Biochemist: The target is protein acetyllysine N-acetyltransferase.

Target sequence: MENYEERLIAAKKAIENADSILIGAGAGLSAAAGLTYSGKRFTDNFSDFIEKYGIEDMYSSTFYPFQTQEELWAHWARHIDVNRYSQTATKLYMDLLRLVQKKEYFVITTNVESQFEKDGFPKDKIFEVQGNYAYLQCAKGCHNKLYYNEDLIKAMLAQTKDCKIPSYLV

Starting minibinder: FRPYGWDRDPDVRVPEFPKGDVEFPLVIRKEVDADGRRFLRLTAYRVEGDRVEKLDEVDVPLPPPPFPFQ

This is the structural model for those sequences.
Amino acid sequence: MENYEERLIAAKKAIENADSILIGAGAGLSAAAGLTYSGKRFTDNFSDFIEKYGIEDMYSSTFYPFQTQEELWAHWARHIDVNRYSQTATKLYMDLLRLVQKKEYFVITTNVESQFEKDGFPKDKIFEVQGNYAYLQCAKGCHNKLYYNEDLIKAMLAQTKDCKIPSYLV
Amino acid sequence: FRPYGWDRDPDVRVPEFPKGDVEFPLVIRKEVDADGRRFLRLTAYRVEGDRVEKLDEVDVPLPPPPFPFQ
């Protein structure tokens, strides 16, 4: 990587001199913070689904054609919990907040795990353009109301057996 | 029910970056091209009193959605 030190100095100077900062973030920022969709994090958290279905990573498994809704939501509940509710603050995101917090800033993110909010960014400074795992919506578009899902997700997790949730939760 | 996604987010968001008496709104629009690919259109303006000047506009392609429900 040529001129790495010079590029870092230039980036720091640009941030220091800016009146306003726009942050655009995606999966790359989350991966750098340790929120990987494969490897040890995946195998540690999805071993039962890997054994039963042969899923290969957290991204591709969201497209896996589970045969029943009970299986689909058992997997979704795990995925949402691992990425949204069990995942805690990260140093990288907190460092980013310290870098920008005294300036006018705004965040646009394609990520859906709420990591900016979890690490202290105000909600009114964040635009989550592809959604948010903490909420459910009507699958048919019946209305615009969103439903916070933490209690439901935890109930699904607690009652998952053999990669399935009970039908009454579906 | 399904996870909250692209189709329920606001289509437009307008953060502002003021500097003195002048405002610099950034209008962020969610768009779909002719091939069905999703992108954001960011348009920067300078607003001083009644005067509105378009400064720049960029289109930012988006990755595939993080889940199959669109």

Structural biologist: All the structures and binding effects we discuss are predicted by a model, and none is an experimental measurement.

Biochemist: What happens with R2→N, in the binder's opening loop?

Structural biologist: It is predicted to diminish binding sharply. R2 lies against the target's Q137 and A139, with a main-chain hydrogen bond to Q137. Asparagine could in principle keep that bond, so arginine's length or charge may matter, but the variant's placement is too uncertain to tell.

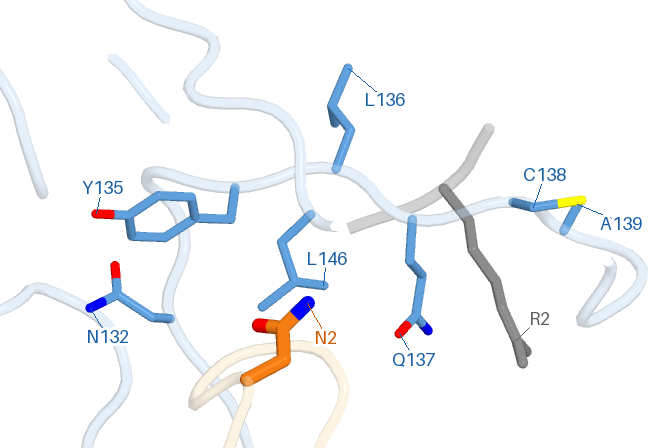
R2→N overlaid on the parent's pose near target Q137 and A139, with the old side chain gray, the new one orange and target residues blue. In every panel, a dashed line is a polar contact in that particular model; the text counts only contacts that most of the models share.

Biochemist: And F67→M, in the binder's tail?

Structural biologist: That design scores below the parent. F67 nestles against the target's W76 and Y133, and flexible methionine may be a poor substitute for a flat ring among aromatics. The model cannot place this design reliably.

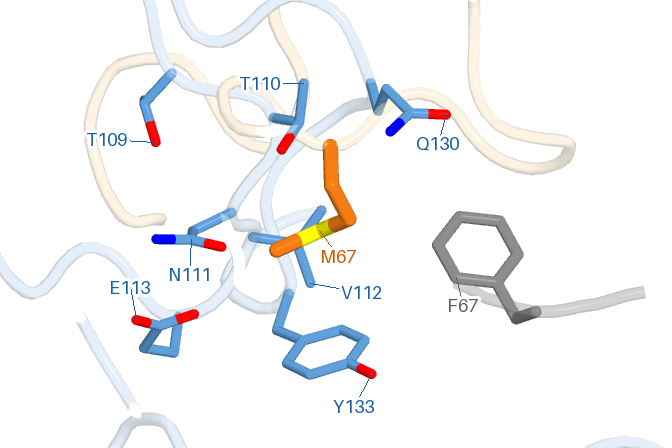
F67→M overlaid on the parent's pose, with target V112, Q130 and Y133 nearby.

Biochemist: What about R38→N, on the binder's third strand?

Structural biologist: Predicted binding is essentially unchanged, so the parent stays. R38 hydrogen-bonds to the target's Q130, whereas asparagine finds no lasting partner. Elsewhere, binder W6 gains contact with target V129 and Q130, and binder D11 with target F127, while binder D7 and P65 lose hydrogen bonds. These shifts may cancel out.

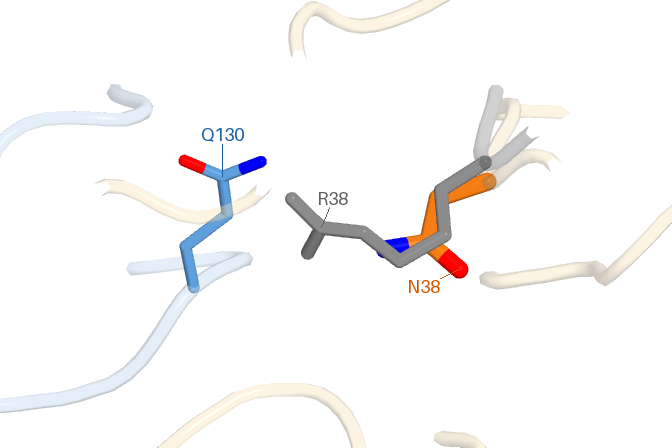
R38→N beside target Q130.

Biochemist: How does the loop replacement D9→Y fare?

Structural biologist: It is predicted to bind much worse. D9 rests on the target's V129 and hydrogen-bonds to the backbone of Q130 and G131. Tyrosine may be too bulky so near the target's main chain, though there is no dependable pose to confirm a clash.

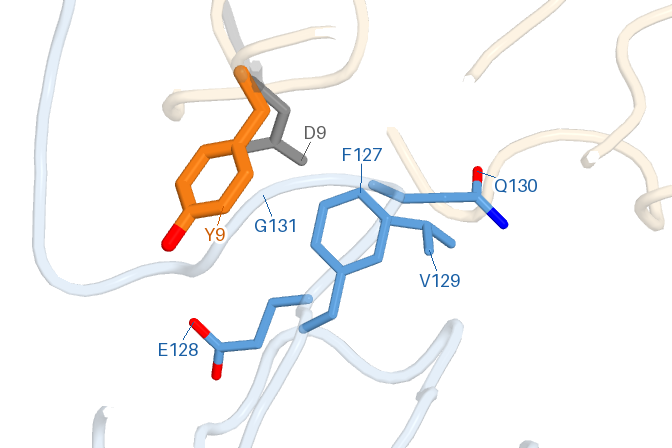
D9→Y near target V129, Q130 and G131.

Biochemist: On the binder's first strand, what does F17→R do?

Structural biologist: Predicted binding is greatly reduced. F17 lies across the target's strand residues S20, E104, Y105 and F106. Arginine's position is unresolved, but its charge apparently cannot make up for the ring, even with E104 nearby.

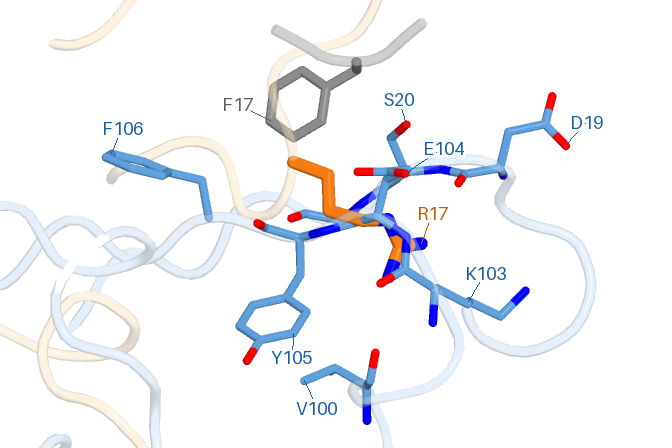
F17→R overlaid on the parent's pose at target S20, E104, Y105 and F106.

Biochemist: Back in the tail, what about P68→R?

Structural biologist: This one scores below the parent. P68 sits against T62 and F63 on a target helix. A compact nonpolar ring probably suits that surface better than a long charged chain, although the new arrangement is uncertain.

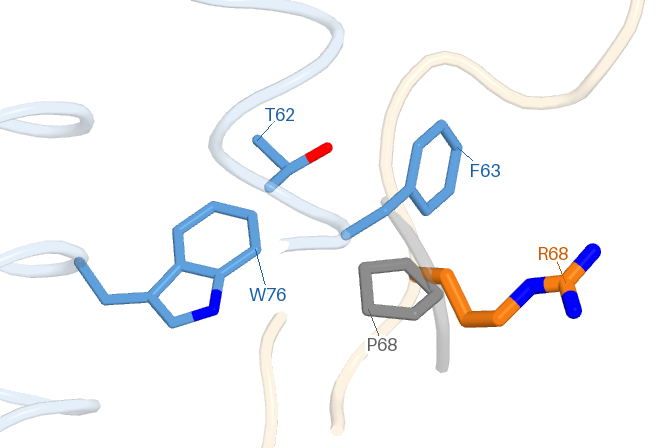
P68→R near target T62, F63 and W76.

Biochemist: And P65→Q?

Structural biologist: It is predicted to bind worse. P65 hydrogen-bonds through its backbone to the target's Y59. Glutamine has the same carbonyl, so I suspect proline's stiffness helps aim it. The variant yields no trustworthy pose for checking that.

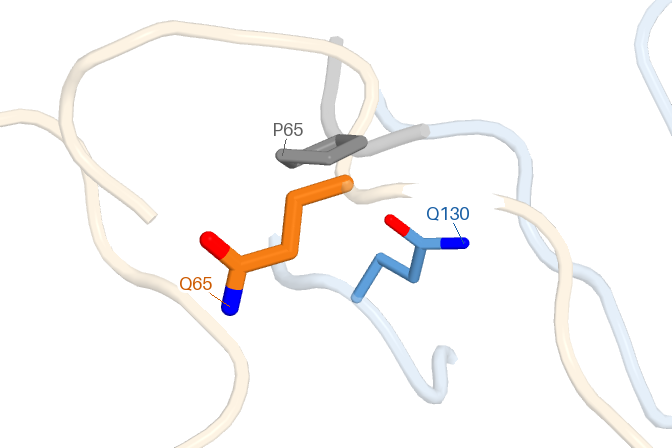
P65→Q near target Q130.

Biochemist: What does the neighboring P66→L do?

Structural biologist: Predicted binding is reduced. P66 fits against the target's V112 and Q130. Leucine is also nonpolar, but it is larger and frees the backbone, and either could disturb the fit. Its contacts cannot be assigned with confidence.

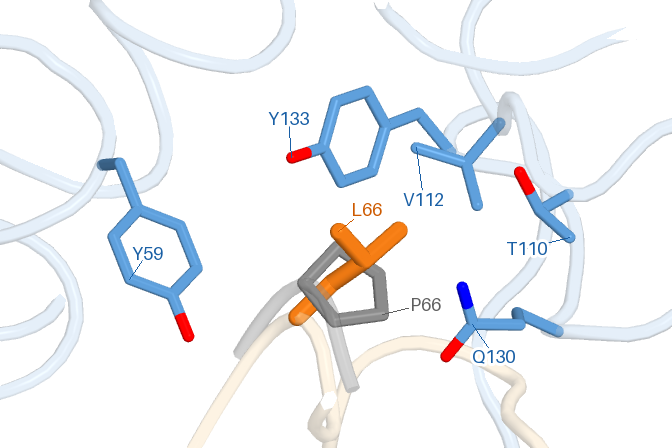
P66→L among target Y59, T110, V112, Q130 and Y133.

Biochemist: How does F17→N compare with the parent?

Structural biologist: It scores below it, with no settled pose. A small polar amide probably cannot cover the target surface around Y105 and F106 as phenylalanine does.

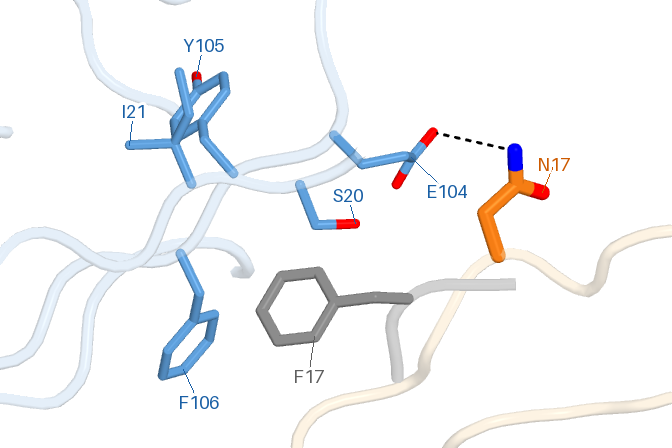
F17→N facing target S20, E104, Y105 and F106.

Biochemist: One position along that strand, what about P18→R?

Structural biologist: It is predicted to boost binding, and this design becomes the parent. P18 only grazes the target's E104, and R18 makes no persistent contact, so the contacts don't explain the gain. Arginine might feel a distant attraction to E104, or removing proline might let the strand form more regularly.

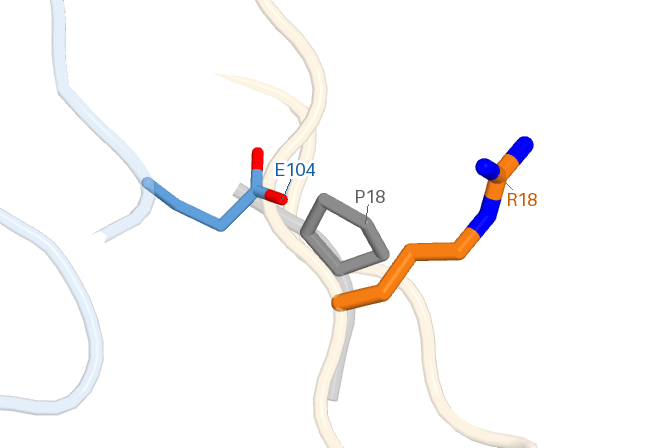
P18→R near target E104.

Biochemist: With R18 in place, what does F17→T do?

Structural biologist: Predicted binding is reduced. Threonine hydrogen-bonds to the target's S20 but gives up the ring's broad contact. Binder V12 and V14 move onto target F106, while binder R13 loses its contact with target F127 and its bond to the I126 backbone. The new contacts seem insufficient compensation.

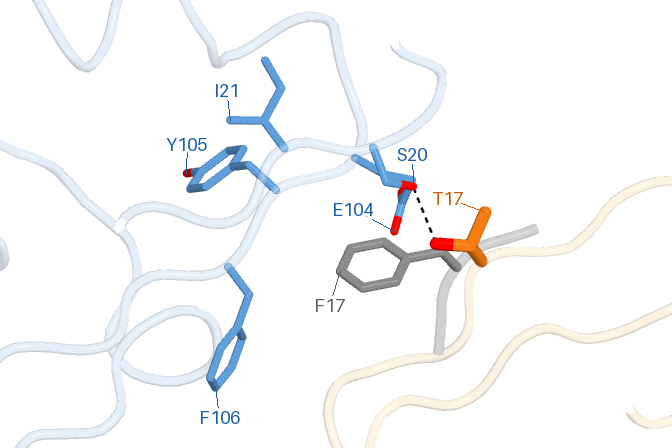
F17→T beside target S20, E104, Y105 and F106.

Biochemist: And L42→I, on the binder's third strand?

Structural biologist: It scores about level with the parent and isn't kept. Leucine brushes the target's L22 and I108, and isoleucine brushes only I108. Swapping similar side chains at so marginal a contact plausibly matters little.

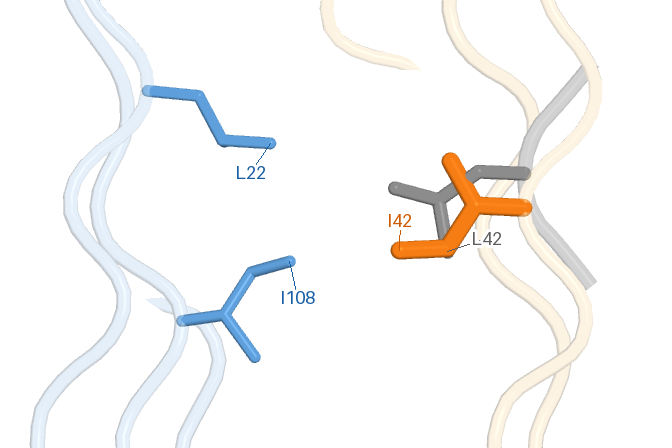
L42→I near target L22 and I108.

Biochemist: What about L62→F, in the loop leading into the tail?

Structural biologist: The design is predicted to bind worse. Leucine hardly reaches the target's T110 and V129, while phenylalanine presses against both and against Q130. The added contact doesn't account for the decline, though fitting the ring might strain the loop.

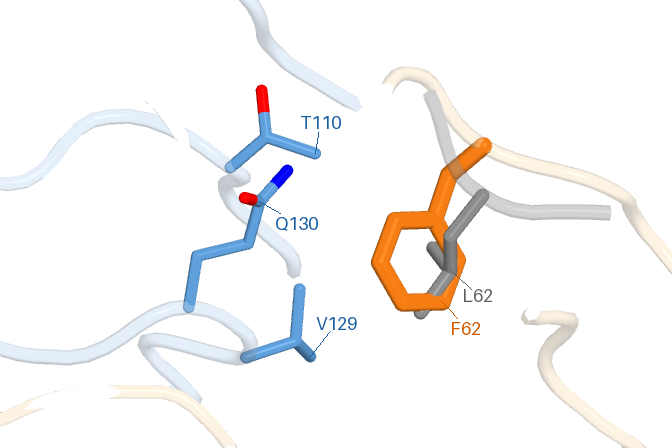
L62→F against target T110, V129 and Q130.

Biochemist: What does F17→N do now that the parent carries R18?

Structural biologist: Here it scores far below the parent. Asparagine hydrogen-bonds to the target's S20, but the ring's packing is gone, as is binder R13's bond to the target's I126 backbone. As with threonine, a polar link seems a poor trade for aromatic coverage.

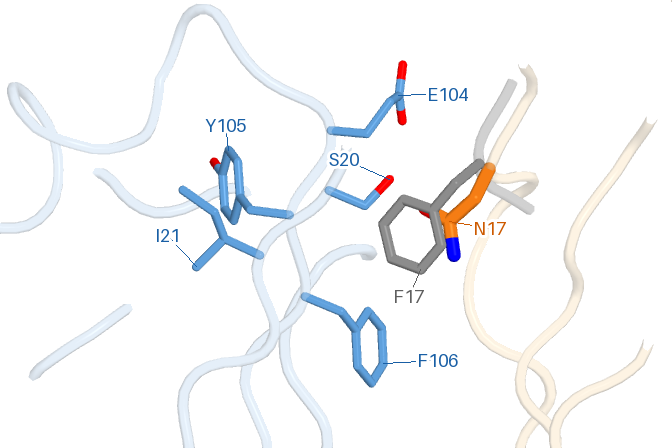
F17→N in the R18 background, with target S20, E104, Y105 and F106.

Biochemist: How does D9→S fare?

Structural biologist: Predicted binding is improved, and S9 joins R18 in the parent. In the preceding parent's pose, D9 has left its starting contacts and only skims the target's N144. Serine rests on target V129 and hydrogen-bonds to its backbone. Binder W6 also gains contact with target Q130, and binder R8 bonds to the target's G141 backbone. Considering tyrosine too, I infer that a small, neutral, polar residue fits best here.

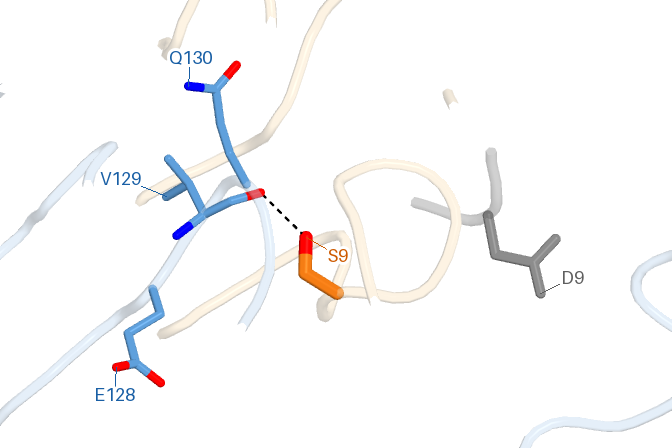
D9→S beside target E128, V129 and Q130, with the old binder overlaid on the new pose.

Biochemist: What about E16→Q, on the first strand?

Structural biologist: Predicted binding hardly moves, so E16 stays. Both side chains are at the fringe of the target's E104, and removing the negative charge seems to accomplish little by itself.

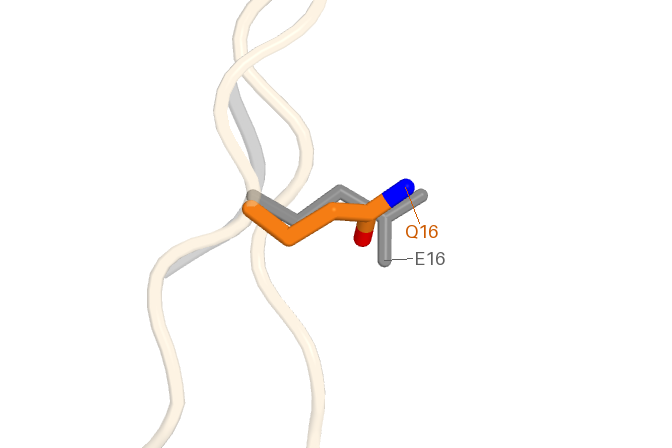
E16→Q, with no target residue close enough to be drawn.

Biochemist: And F17→L?

Structural biologist: It is predicted to diminish binding greatly. Of the ring's target partners, leucine retains only a glancing touch on S20. Binder V12 and V14 shift onto target F106, while binder D7 and R8 lose contacts with target Q137, and binder W6 with target Q130. Being hydrophobic appears insufficient here, and the ring's size and flatness probably matter.

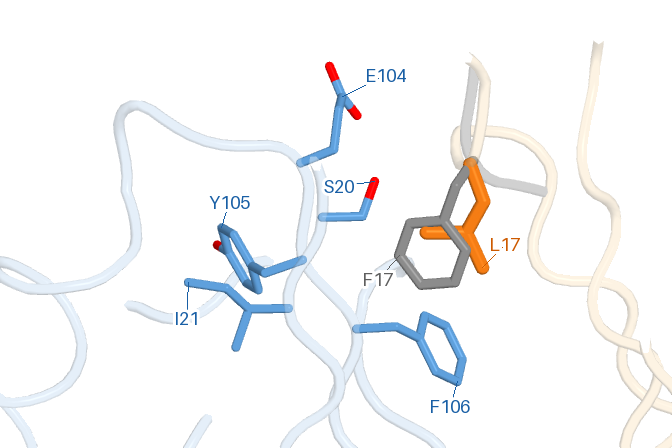
F17→L facing target S20, E104, Y105 and F106.

Biochemist: What does E16→R do?

Structural biologist: It is predicted to bind better and is carried forward. Like glutamate, arginine makes only faint contact with the target's E104, and binder W6 loses its contact with target Q130, so direct contacts offer no explanation. Since glutamine makes little difference, the positive charge may help through longer-range attraction.

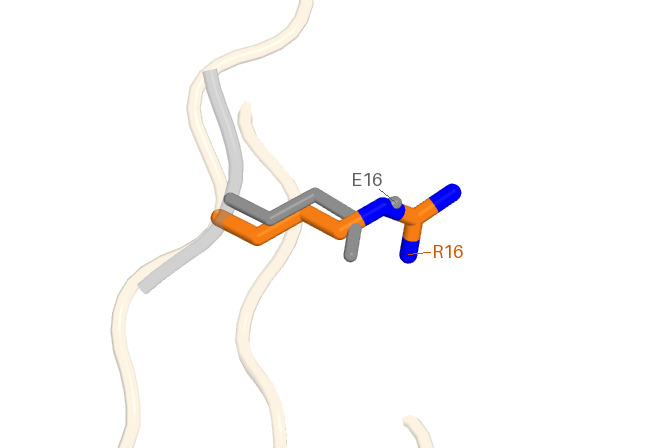
E16→R, with no target residue near enough to be shown.

Biochemist: Which design is best overall?

Structural biologist: The one combining D9→S, E16→R and P18→R. It is predicted to bind far better than the starting design, and its interface is modelled with confidence.

Final sequence: FRPYGWDRSPDVRVPRFRKGDVEFPLVIRKEVDADGRRFLRLTAYRVEGDRVEKLDEVDVPLPPPPFPFQ

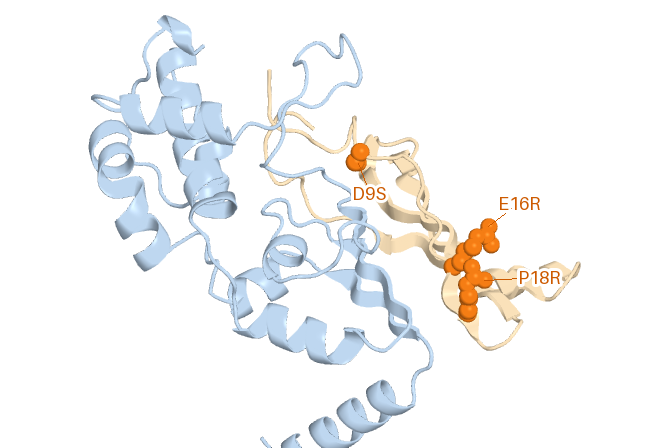
The final complex, with the target pale blue, the binder pale orange and the side chains changed from the start as orange spheres.

Biochemist: So what does this target want from a binder?

Structural biologist: The predictions favor keeping phenylalanine at binder position 17, over the target's S20 and E104 to F106, since every replacement tried there scores lower. Nearby, binder R13 and I28 lie on target F106 and F127, and binder K19 forms a salt bridge with target D19, though these positions are untested.

In the opening loop, the predictions favor R2 against target Q137 and A139, and a small polar serine at position 9 to reach the target's V129 backbone. Binder Y4 and R8 add packing and hydrogen bonds alongside. In the tail, they favor prolines at 65, 66 and 68, with aromatic F67 against target W76 and Y133.

At the edge near target E104, arginine is favored at binder positions 16 and 18, although neither forms a clear salt bridge. Positions 38 and 42 tolerate the replacements tried. The predictions argue against bulky rings at 9 or 62, replacing the tail's prolines, and trading the ring at 17 for a hydrogen bond, a charge or a smaller hydrophobic side chain.